# Fitting a helical minibinder to methylmalonyl-CoA mutase

A surface that mixes hydrophobic side chains, exposed backbone and charged groups poses a chemical problem: a binder must cover the nonpolar parts without leaving polar groups buried and unpaired. The site on methylmalonyl-CoA mutase considered here spread all of these features across helices and loops, and faced a 94-residue minibinder.

Target sequence: MNRPIRVLIAKVGLDGHDRGAKVIASFLRDAGMEVIYSGLRQTPQMVVNTALQEDVDVIGVSILSGAHMTVFSKLIELLKEKGMTDVLLTGGGIIPDADMKKLNEMGVGKLFIPGTNTDEVIDYIRKWVETNRPA

Starting binder sequence: GYREELERTKREIRRAKKEYERKLAEAPKSEYKRIINEFDREMKRLRHEIERIGREVRETGAEEEVSEEDLYEAMVLLQNVYLDVLEDYLRRMQ

A model of the two together, with the target as the first chain:
Amino acid sequence: MNRPIRVLIAKVGLDGHDRGAKVIASFLRDAGMEVIYSGLRQTPQMVVNTALQEDVDVIGVSILSGAHMTVFSKLIELLKEKGMTDVLLTGGGIIPDADMKKLNEMGVGKLFIPGTNTDEVIDYIRKWVETNRPA
Amino acid sequence: GYREELERTKREIRRAKKEYERKLAEAPKSEYKRIINEFDREMKRLRHEIERIGREVRETGAEEEVSEEDLYEAMVLLQNVYLDVLEDYLRRMQ
Repeated sequence: MNRPIRVLIAKVGLDGHDRGAKVIASFLRDAGMEVIYSGLRQTPQMVVNTALQEDVDVIGVSILSGAHMTVFSKLIELLKEKGMTDVLLTGGGIIPDADMKKLNEMGVGKLFIPGTNTDEVIDYIRKWVETNRPA
Repeated sequence: GYREELERTKREIRRAKKEYERKLAEAPKSEYKRIINEFDREMKRLRHEIERIGREVRETGAEEEVSEEDLYEAMVLLQNVYLDVLEDYLRRMQ
């Protein structure tokens, strides 16, 4: 990969808390990634449209409201509809282990939750993009 | 009982905040990555402890002792401490 990985970070829904998204963005920037922050209260459709327009490698969604299963399911649906299956979908928030397993089975990548090693997530993102973006 | 276990876990979460903020304040920047890796492992252990308590409460029918709301509040505390220490780390790196 000769270009920095491009990551879109978004808050979906009516959740007004962006603290976690900003923290995640800072860690990704420190790792050399190019981070686009879409702001608060995005719909899944808005997120996917921005991801397409910006040609991102990764979509990261910050969710604290407990709506994670619904939001990720909709994002996966929209990404498939747009032919964007080579874009990594990931995120962070308060997500139970059982739901993380279900999300991973649906195609969501490694999640930034309390106790997730930040180096492991960064390495996961790099490996995904290397594997799924033949350049 | 489970209430006492959950309150002990919450105290450990609060202590971890103070401990790791102190470690970052006292250490040279060359040690920050190691300190954050240790902190991440401690947050994982504490998250698993909350989840274990929740699982056992549900299996034994002890929901009057520890509610789903109590478990969620403990997870919110963990998340806040996680972000507090990561923000401290990021601030010090500048």

All structures and outcomes were computational predictions, and none was tested by experiment.

The starting binder used helix 2 mainly for polar contacts, while helix 3 lay across target Ile94, Pro114 and the helical stretch from Arg19 to Phe27. Each variant was made from the best design so far, called the incumbent, and compared with it.

## 1. Asp40Asn

Asp40Asn, in binder helix 2, greatly improved the modelled interface and was carried forward. Aspartate had only grazed the target loop from Gly115 to Thr118, whereas asparagine packed against Gly115. A neutral amide was probably easier to shield from water than a carboxylate.

Other contacts shifted too. Binder His48 and Glu51 gained hydrogen bonds to target Asp97, while binder Arg47 lost its bond to the backbone of target Pro114.

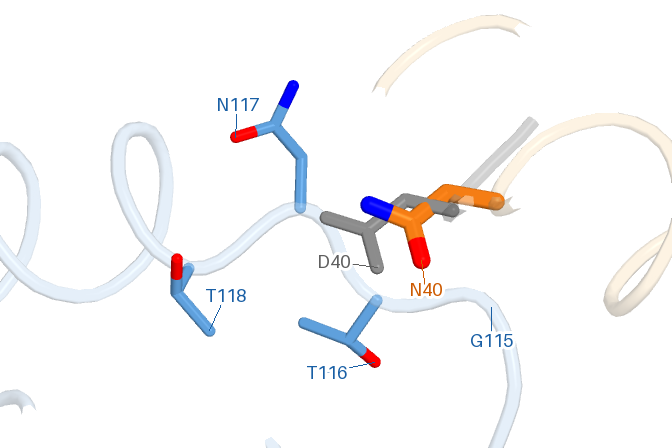
Asp40Asn, with the old side chain in gray, the new one in orange and target Gly115 to Thr118 in blue. Throughout, dashed lines are the polar contacts of just the one model drawn; the text counts only contacts that most of the models share.

## 2. Tyr82Phe

The modelled interface improved with Tyr82Phe, in helix 3, and this variant became the incumbent. Removing the hydroxyl cost a hydrogen bond to the backbone of target Thr116, but the ring kept its contacts with target Ile113, Pro114 and Gly115 and added Phe112. Binder Arg47 also regained its bond to target Pro114. A wholly nonpolar ring apparently settled better against this loop.

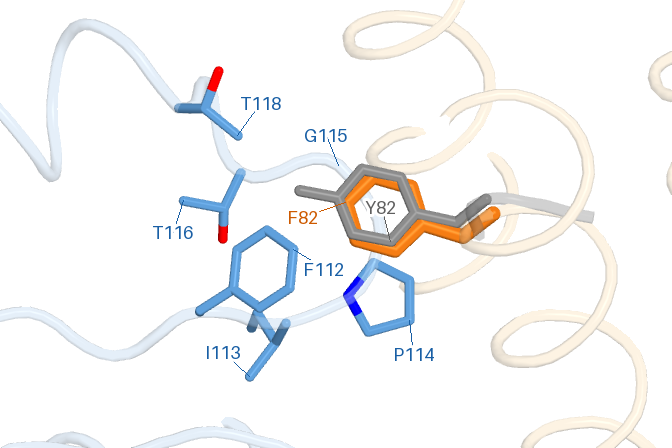
Tyr82Phe beside target Phe112, Ile113, Pro114, Gly115 and Thr116.

## 3. Leu90Ser

Leu90Ser, near the end of helix 3, left the modelled interface about the same and was not kept. Leucine had touched target Ser26 and Phe27, and serine retained only Phe27. A large hydrophobic side chain seemed dispensable here.

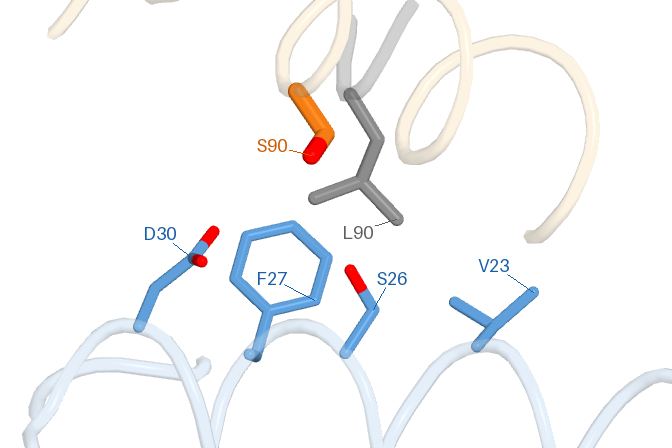
Leu90Ser with target Val23, Ser26, Phe27 and Asp30.

## 4. Arg91Glu

Reversing a charge with Arg91Glu made no appreciable difference to the modelled interface, so the incumbent stood. Neither side chain at this helix 3 position made lasting contact with the target, which probably explained the tolerance.

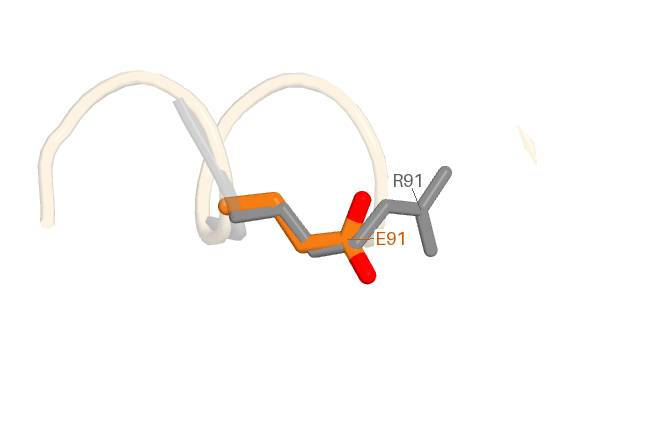
Arg91Glu, with no target residue near enough to be drawn.

## 5. Leu86Val

With Leu86Val, in helix 3, the modelled interface held steady and the incumbent remained. Leucine had rested on target Val23, Phe27 and Phe112, while the shorter valine only brushed Val23 and Thr118. Binder Tyr89 and Leu90 also lost contacts, although binder Met43 gained one with target Pro114. Either the lost packing contributed little or the gain offset it.

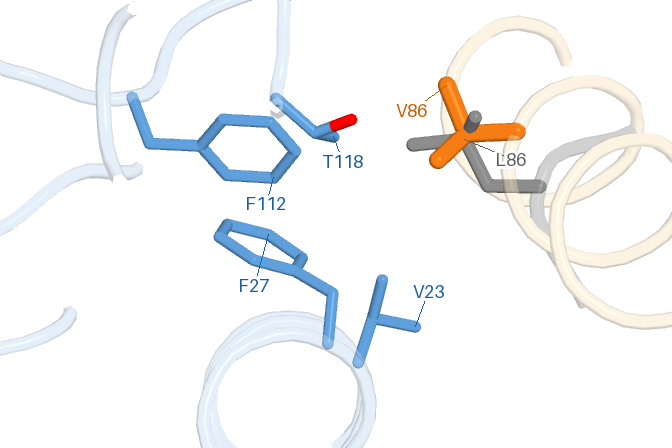
Leu86Val among target Val23, Phe27, Phe112 and Thr118.

## 6. Leu90Glu

The modelled interface deteriorated with Leu90Glu, which was discarded. Glutamate kept the contact with target Phe27 and hydrogen-bonded to Ser26, but it placed a negative charge near target Asp30. Binder Leu86 also lost contact with target Val23. Since serine had been tolerated, repulsion was a likelier cause than the absence of leucine.

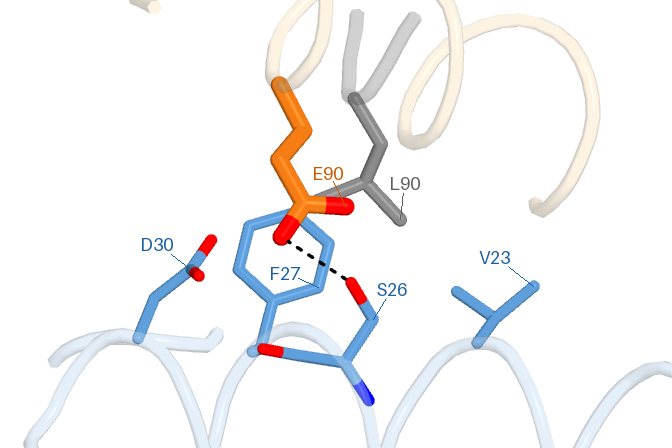
Leu90Glu beside target Val23, Ser26, Phe27 and Asp30.

## 7. Leu86Trp

Leu86Trp caused a large deterioration in the modelled interface, and leucine stayed. The indole lay against target Thr118 in place of Val23, Phe27 and Phe112, and binder Tyr89 and Leu90 lost contacts. Valine had given up much the same packing without penalty, which suggested that the difficulty lay in accommodating tryptophan's bulk.

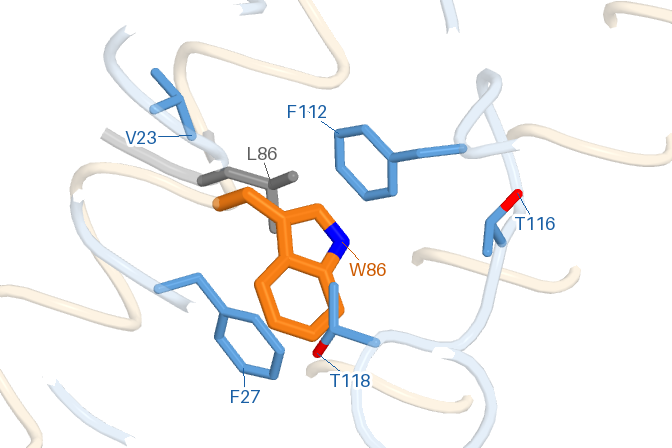
Leu86Trp with target Val23, Phe27, Phe112, Thr116 and Thr118.

## 8. Phe82Met

With Phe82Met, the modelled interface deteriorated sharply, so the incumbent was retained. Methionine reached target Phe112 and Pro114 but gave up Ile113 and Gly115, and binder Arg47 and Gln79 no longer packed against target Pro114. A flexible chain apparently could not replace the broad, flat face shared by phenylalanine and tyrosine.

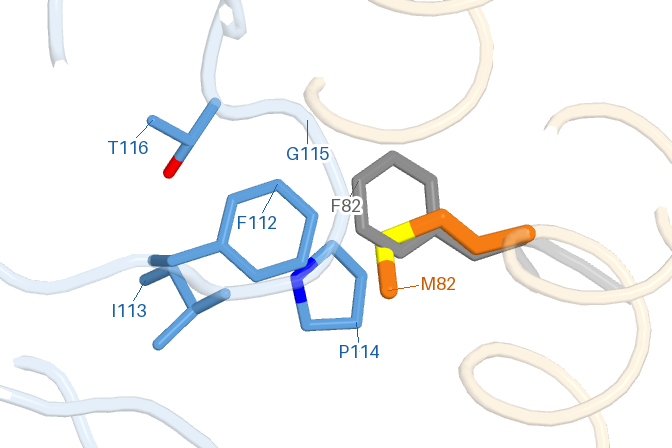
Phe82Met along the target loop from Phe112 to Thr116.

## 9. Met43Tyr

Met43Tyr, in helix 2, made the modelled interface deteriorate greatly and was dropped. Methionine had made only glancing contact with target Pro114 and Gly115. The tyrosine variant could not be placed reliably, so its contacts offered no explanation, although crowding by the rigid ring was one possibility.

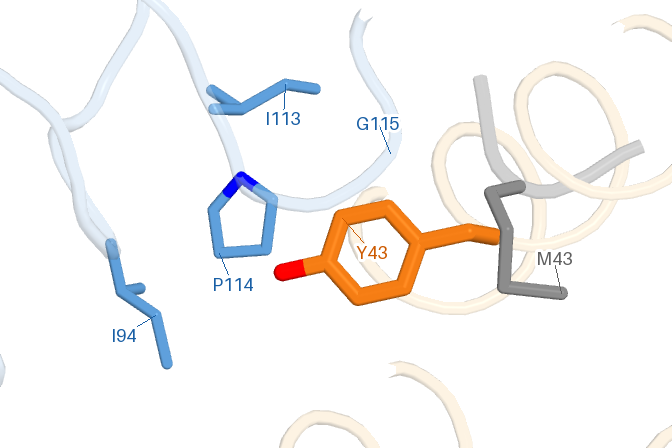
Met43Tyr with target Ile94, Ile113, Pro114 and Gly115.

## 10. Glu51Arg

The modelled interface deteriorated on introducing Glu51Arg into helix 2, and glutamate was retained. Glutamate had hydrogen-bonded to the backbone of target Asp97 despite their like charges. Arginine formed a salt bridge with that aspartate and a hydrogen bond to the backbone of target Ile95, while binder Arg47 lost its packing against target Pro114.

The new contacts looked favorable and did not explain the result. A second positive charge so near binder Arg47 may have disturbed it.

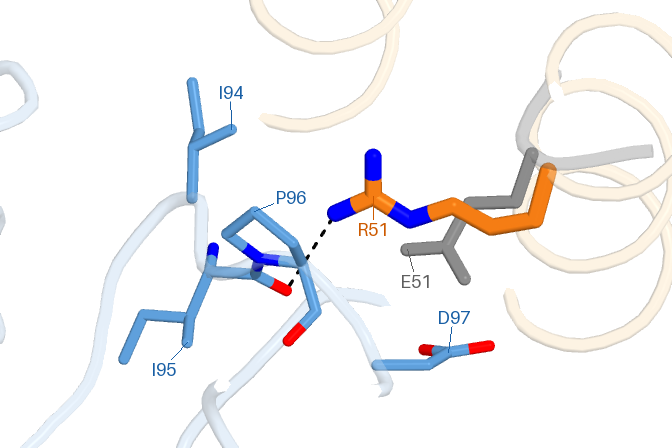
Glu51Arg beside target Ile94, Ile95, Pro96 and Asp97.

## 11. Asn37Met

Asn37Met, in helix 2, left the modelled interface essentially unchanged and was not adopted. Asparagine had hydrogen-bonded to target Asn117, which methionine scarcely reached. The bond seemed to add little, as often happens where water can supply an equivalent partner.

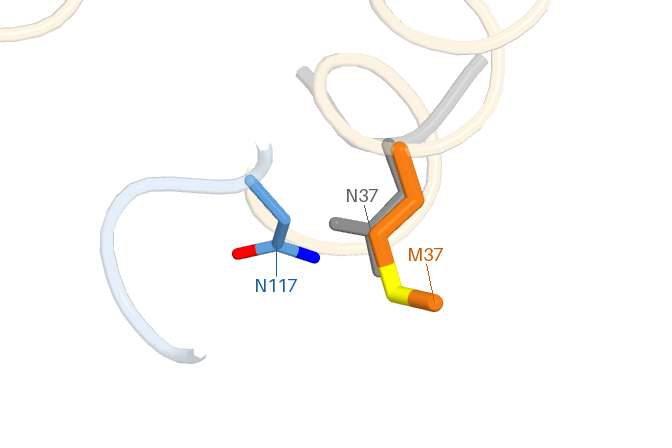
Asn37Met next to target Asn117.

## 12. Glu87Tyr

Glu87Tyr, in helix 3, brought a deterioration in the modelled interface and was set aside. Tyrosine preserved the packing against target Val23 but lost the salt bridge to target Arg19. The negative charge was probably the more useful part of glutamate.

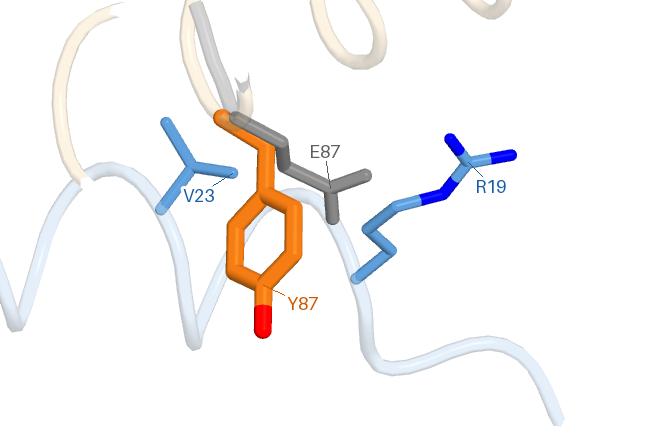
Glu87Tyr with target Arg19 and Val23.

## 13. Gln79Tyr

Gln79Tyr, in helix 3, improved the modelled interface and gave a new incumbent. Glutamine had packed only against target Pro114. Tyrosine kept that contact, extended to target Leu64, Gly93 and Ile94, and hydrogen-bonded to target Asp18. Its ring appeared to fill space between the loops while its hydroxyl found a polar partner.

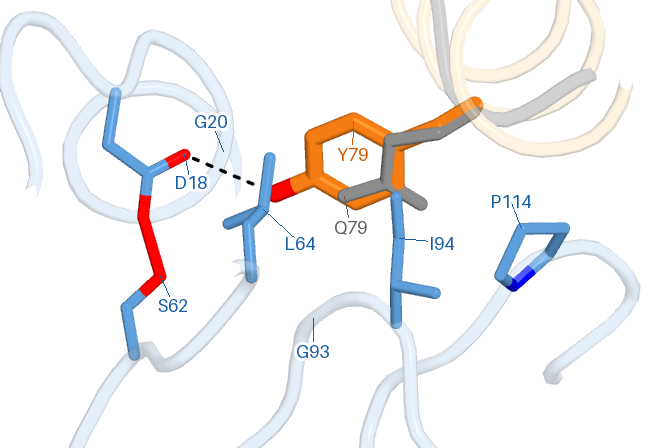
Gln79Tyr among target Asp18, Leu64, Gly93, Ile94 and Pro114.

## 14. Glu87Asp

The modelled interface was much the same with Glu87Asp, so glutamate remained. The shorter acid lost contact with target Val23 but kept the salt bridge to Arg19. Tyrosine had done the reverse, and together the variants pointed to charge as the main requirement at this position.

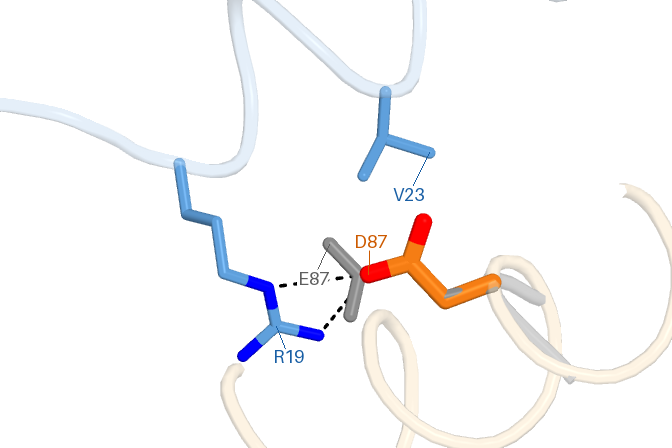
Glu87Asp beside target Arg19 and Val23.

## 15. Tyr89Ile

Tyr89Ile, in helix 3, had little effect on the modelled interface, and the incumbent stood. Tyrosine had leaned on target Phe27, which isoleucine only skimmed. Binder Lys33 also lost its salt bridge to target Asp119, and binder Leu83 its contact with target Phe112. None of these interactions appeared decisive.

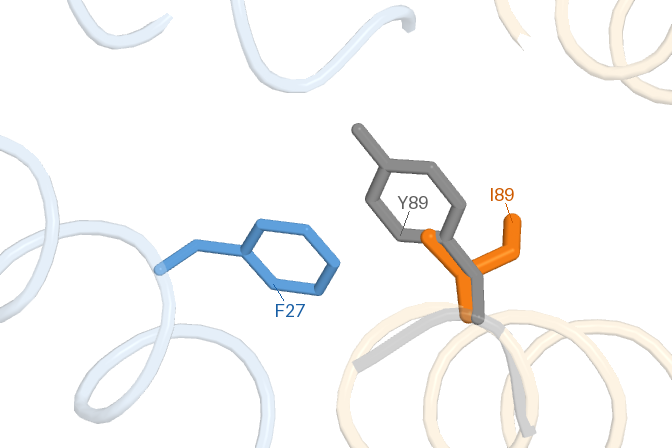
Tyr89Ile next to target Phe27.

## 16. Tyr79Glu

With Tyr79Glu, the modelled interface deteriorated, and tyrosine was kept. Glutamate retained only target Pro114, losing the packing against Leu64, Gly93 and Ile94 and the hydrogen bond to Asp18. Its contacts resembled those of the original glutamine, supporting the inference that tyrosine's reach across the loops mattered.

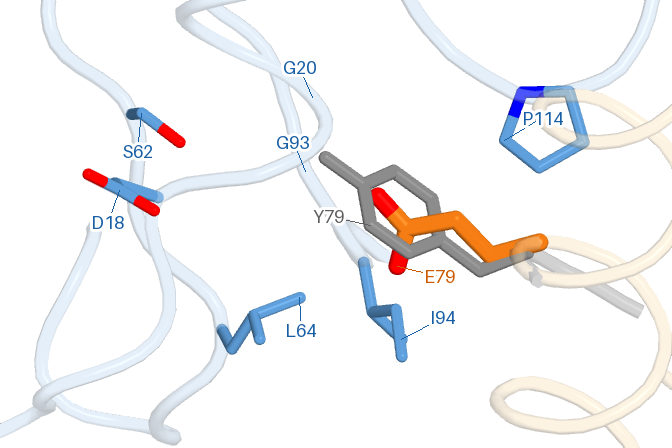
Tyr79Glu among target Asp18, Leu64, Gly93, Ile94 and Pro114.

## 17. Asp84Tyr

Asp84Tyr, in helix 3, left the modelled interface about level and was not carried forward. A salt bridge to target Arg19 gave way to a marginal contact. Binder Glu87 also paired with that arginine, which may have made the aspartate redundant.

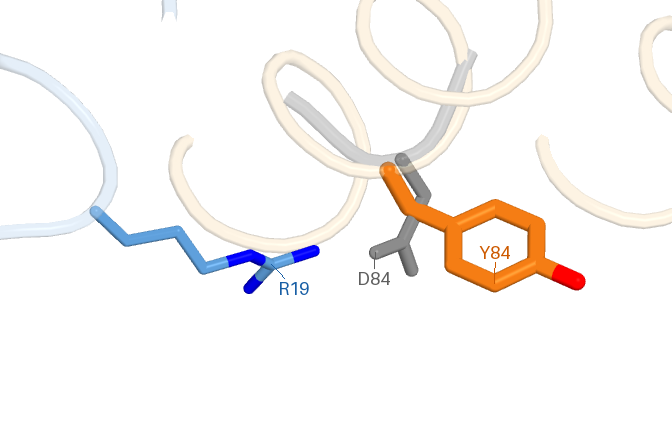
Asp84Tyr beside target Arg19.

## The final design

The best design overall carried Asp40Asn + Gln79Tyr + Tyr82Phe. Its modelled interface was greatly improved over the start and was predicted with confidence.

Final binder sequence: GYREELERTKREIRRAKKEYERKLAEAPKSEYKRIINEFNREMKRLRHEIERIGREVRETGAEEEVSEEDLYEAMVLLYNVFLDVLEDYLRRMQ

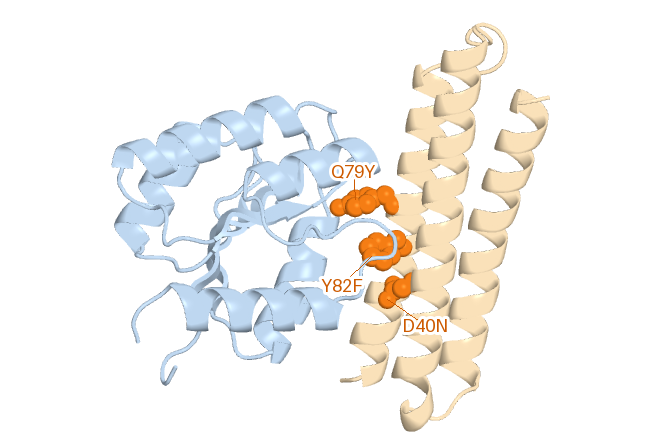
The final complex, with the target in pale blue, the binder in pale orange and the side chains of Asp40Asn + Gln79Tyr + Tyr82Phe as orange spheres.

## What the target asked of a binder

The predictions favored a close fit to the target's loops: neutral asparagine at binder position 40 against target Gly115, a nonpolar aromatic ring at 82 along target Phe112 to Gly115, and tyrosine at 79 to combine packing with a hydrogen bond to target Asp18. They also favored an acid at binder position 87, facing target Arg19, and glutamate over arginine at 51. Binder Arg47, Tyr72, Met75, Val76, Leu78 and Leu83 supplied further contacts, but their importance was not tested by mutation.

Binder positions 37, 84, 89 and 91 tolerated the substitutions tried, and 86 and 90 accepted smaller residues. The predictions weighed most heavily against bulky aromatics at 43 and 86 and against replacing the ring at 82 with methionine. They also disfavored glutamate at 79 or 90 and the exchange of the acid at 87 for tyrosine.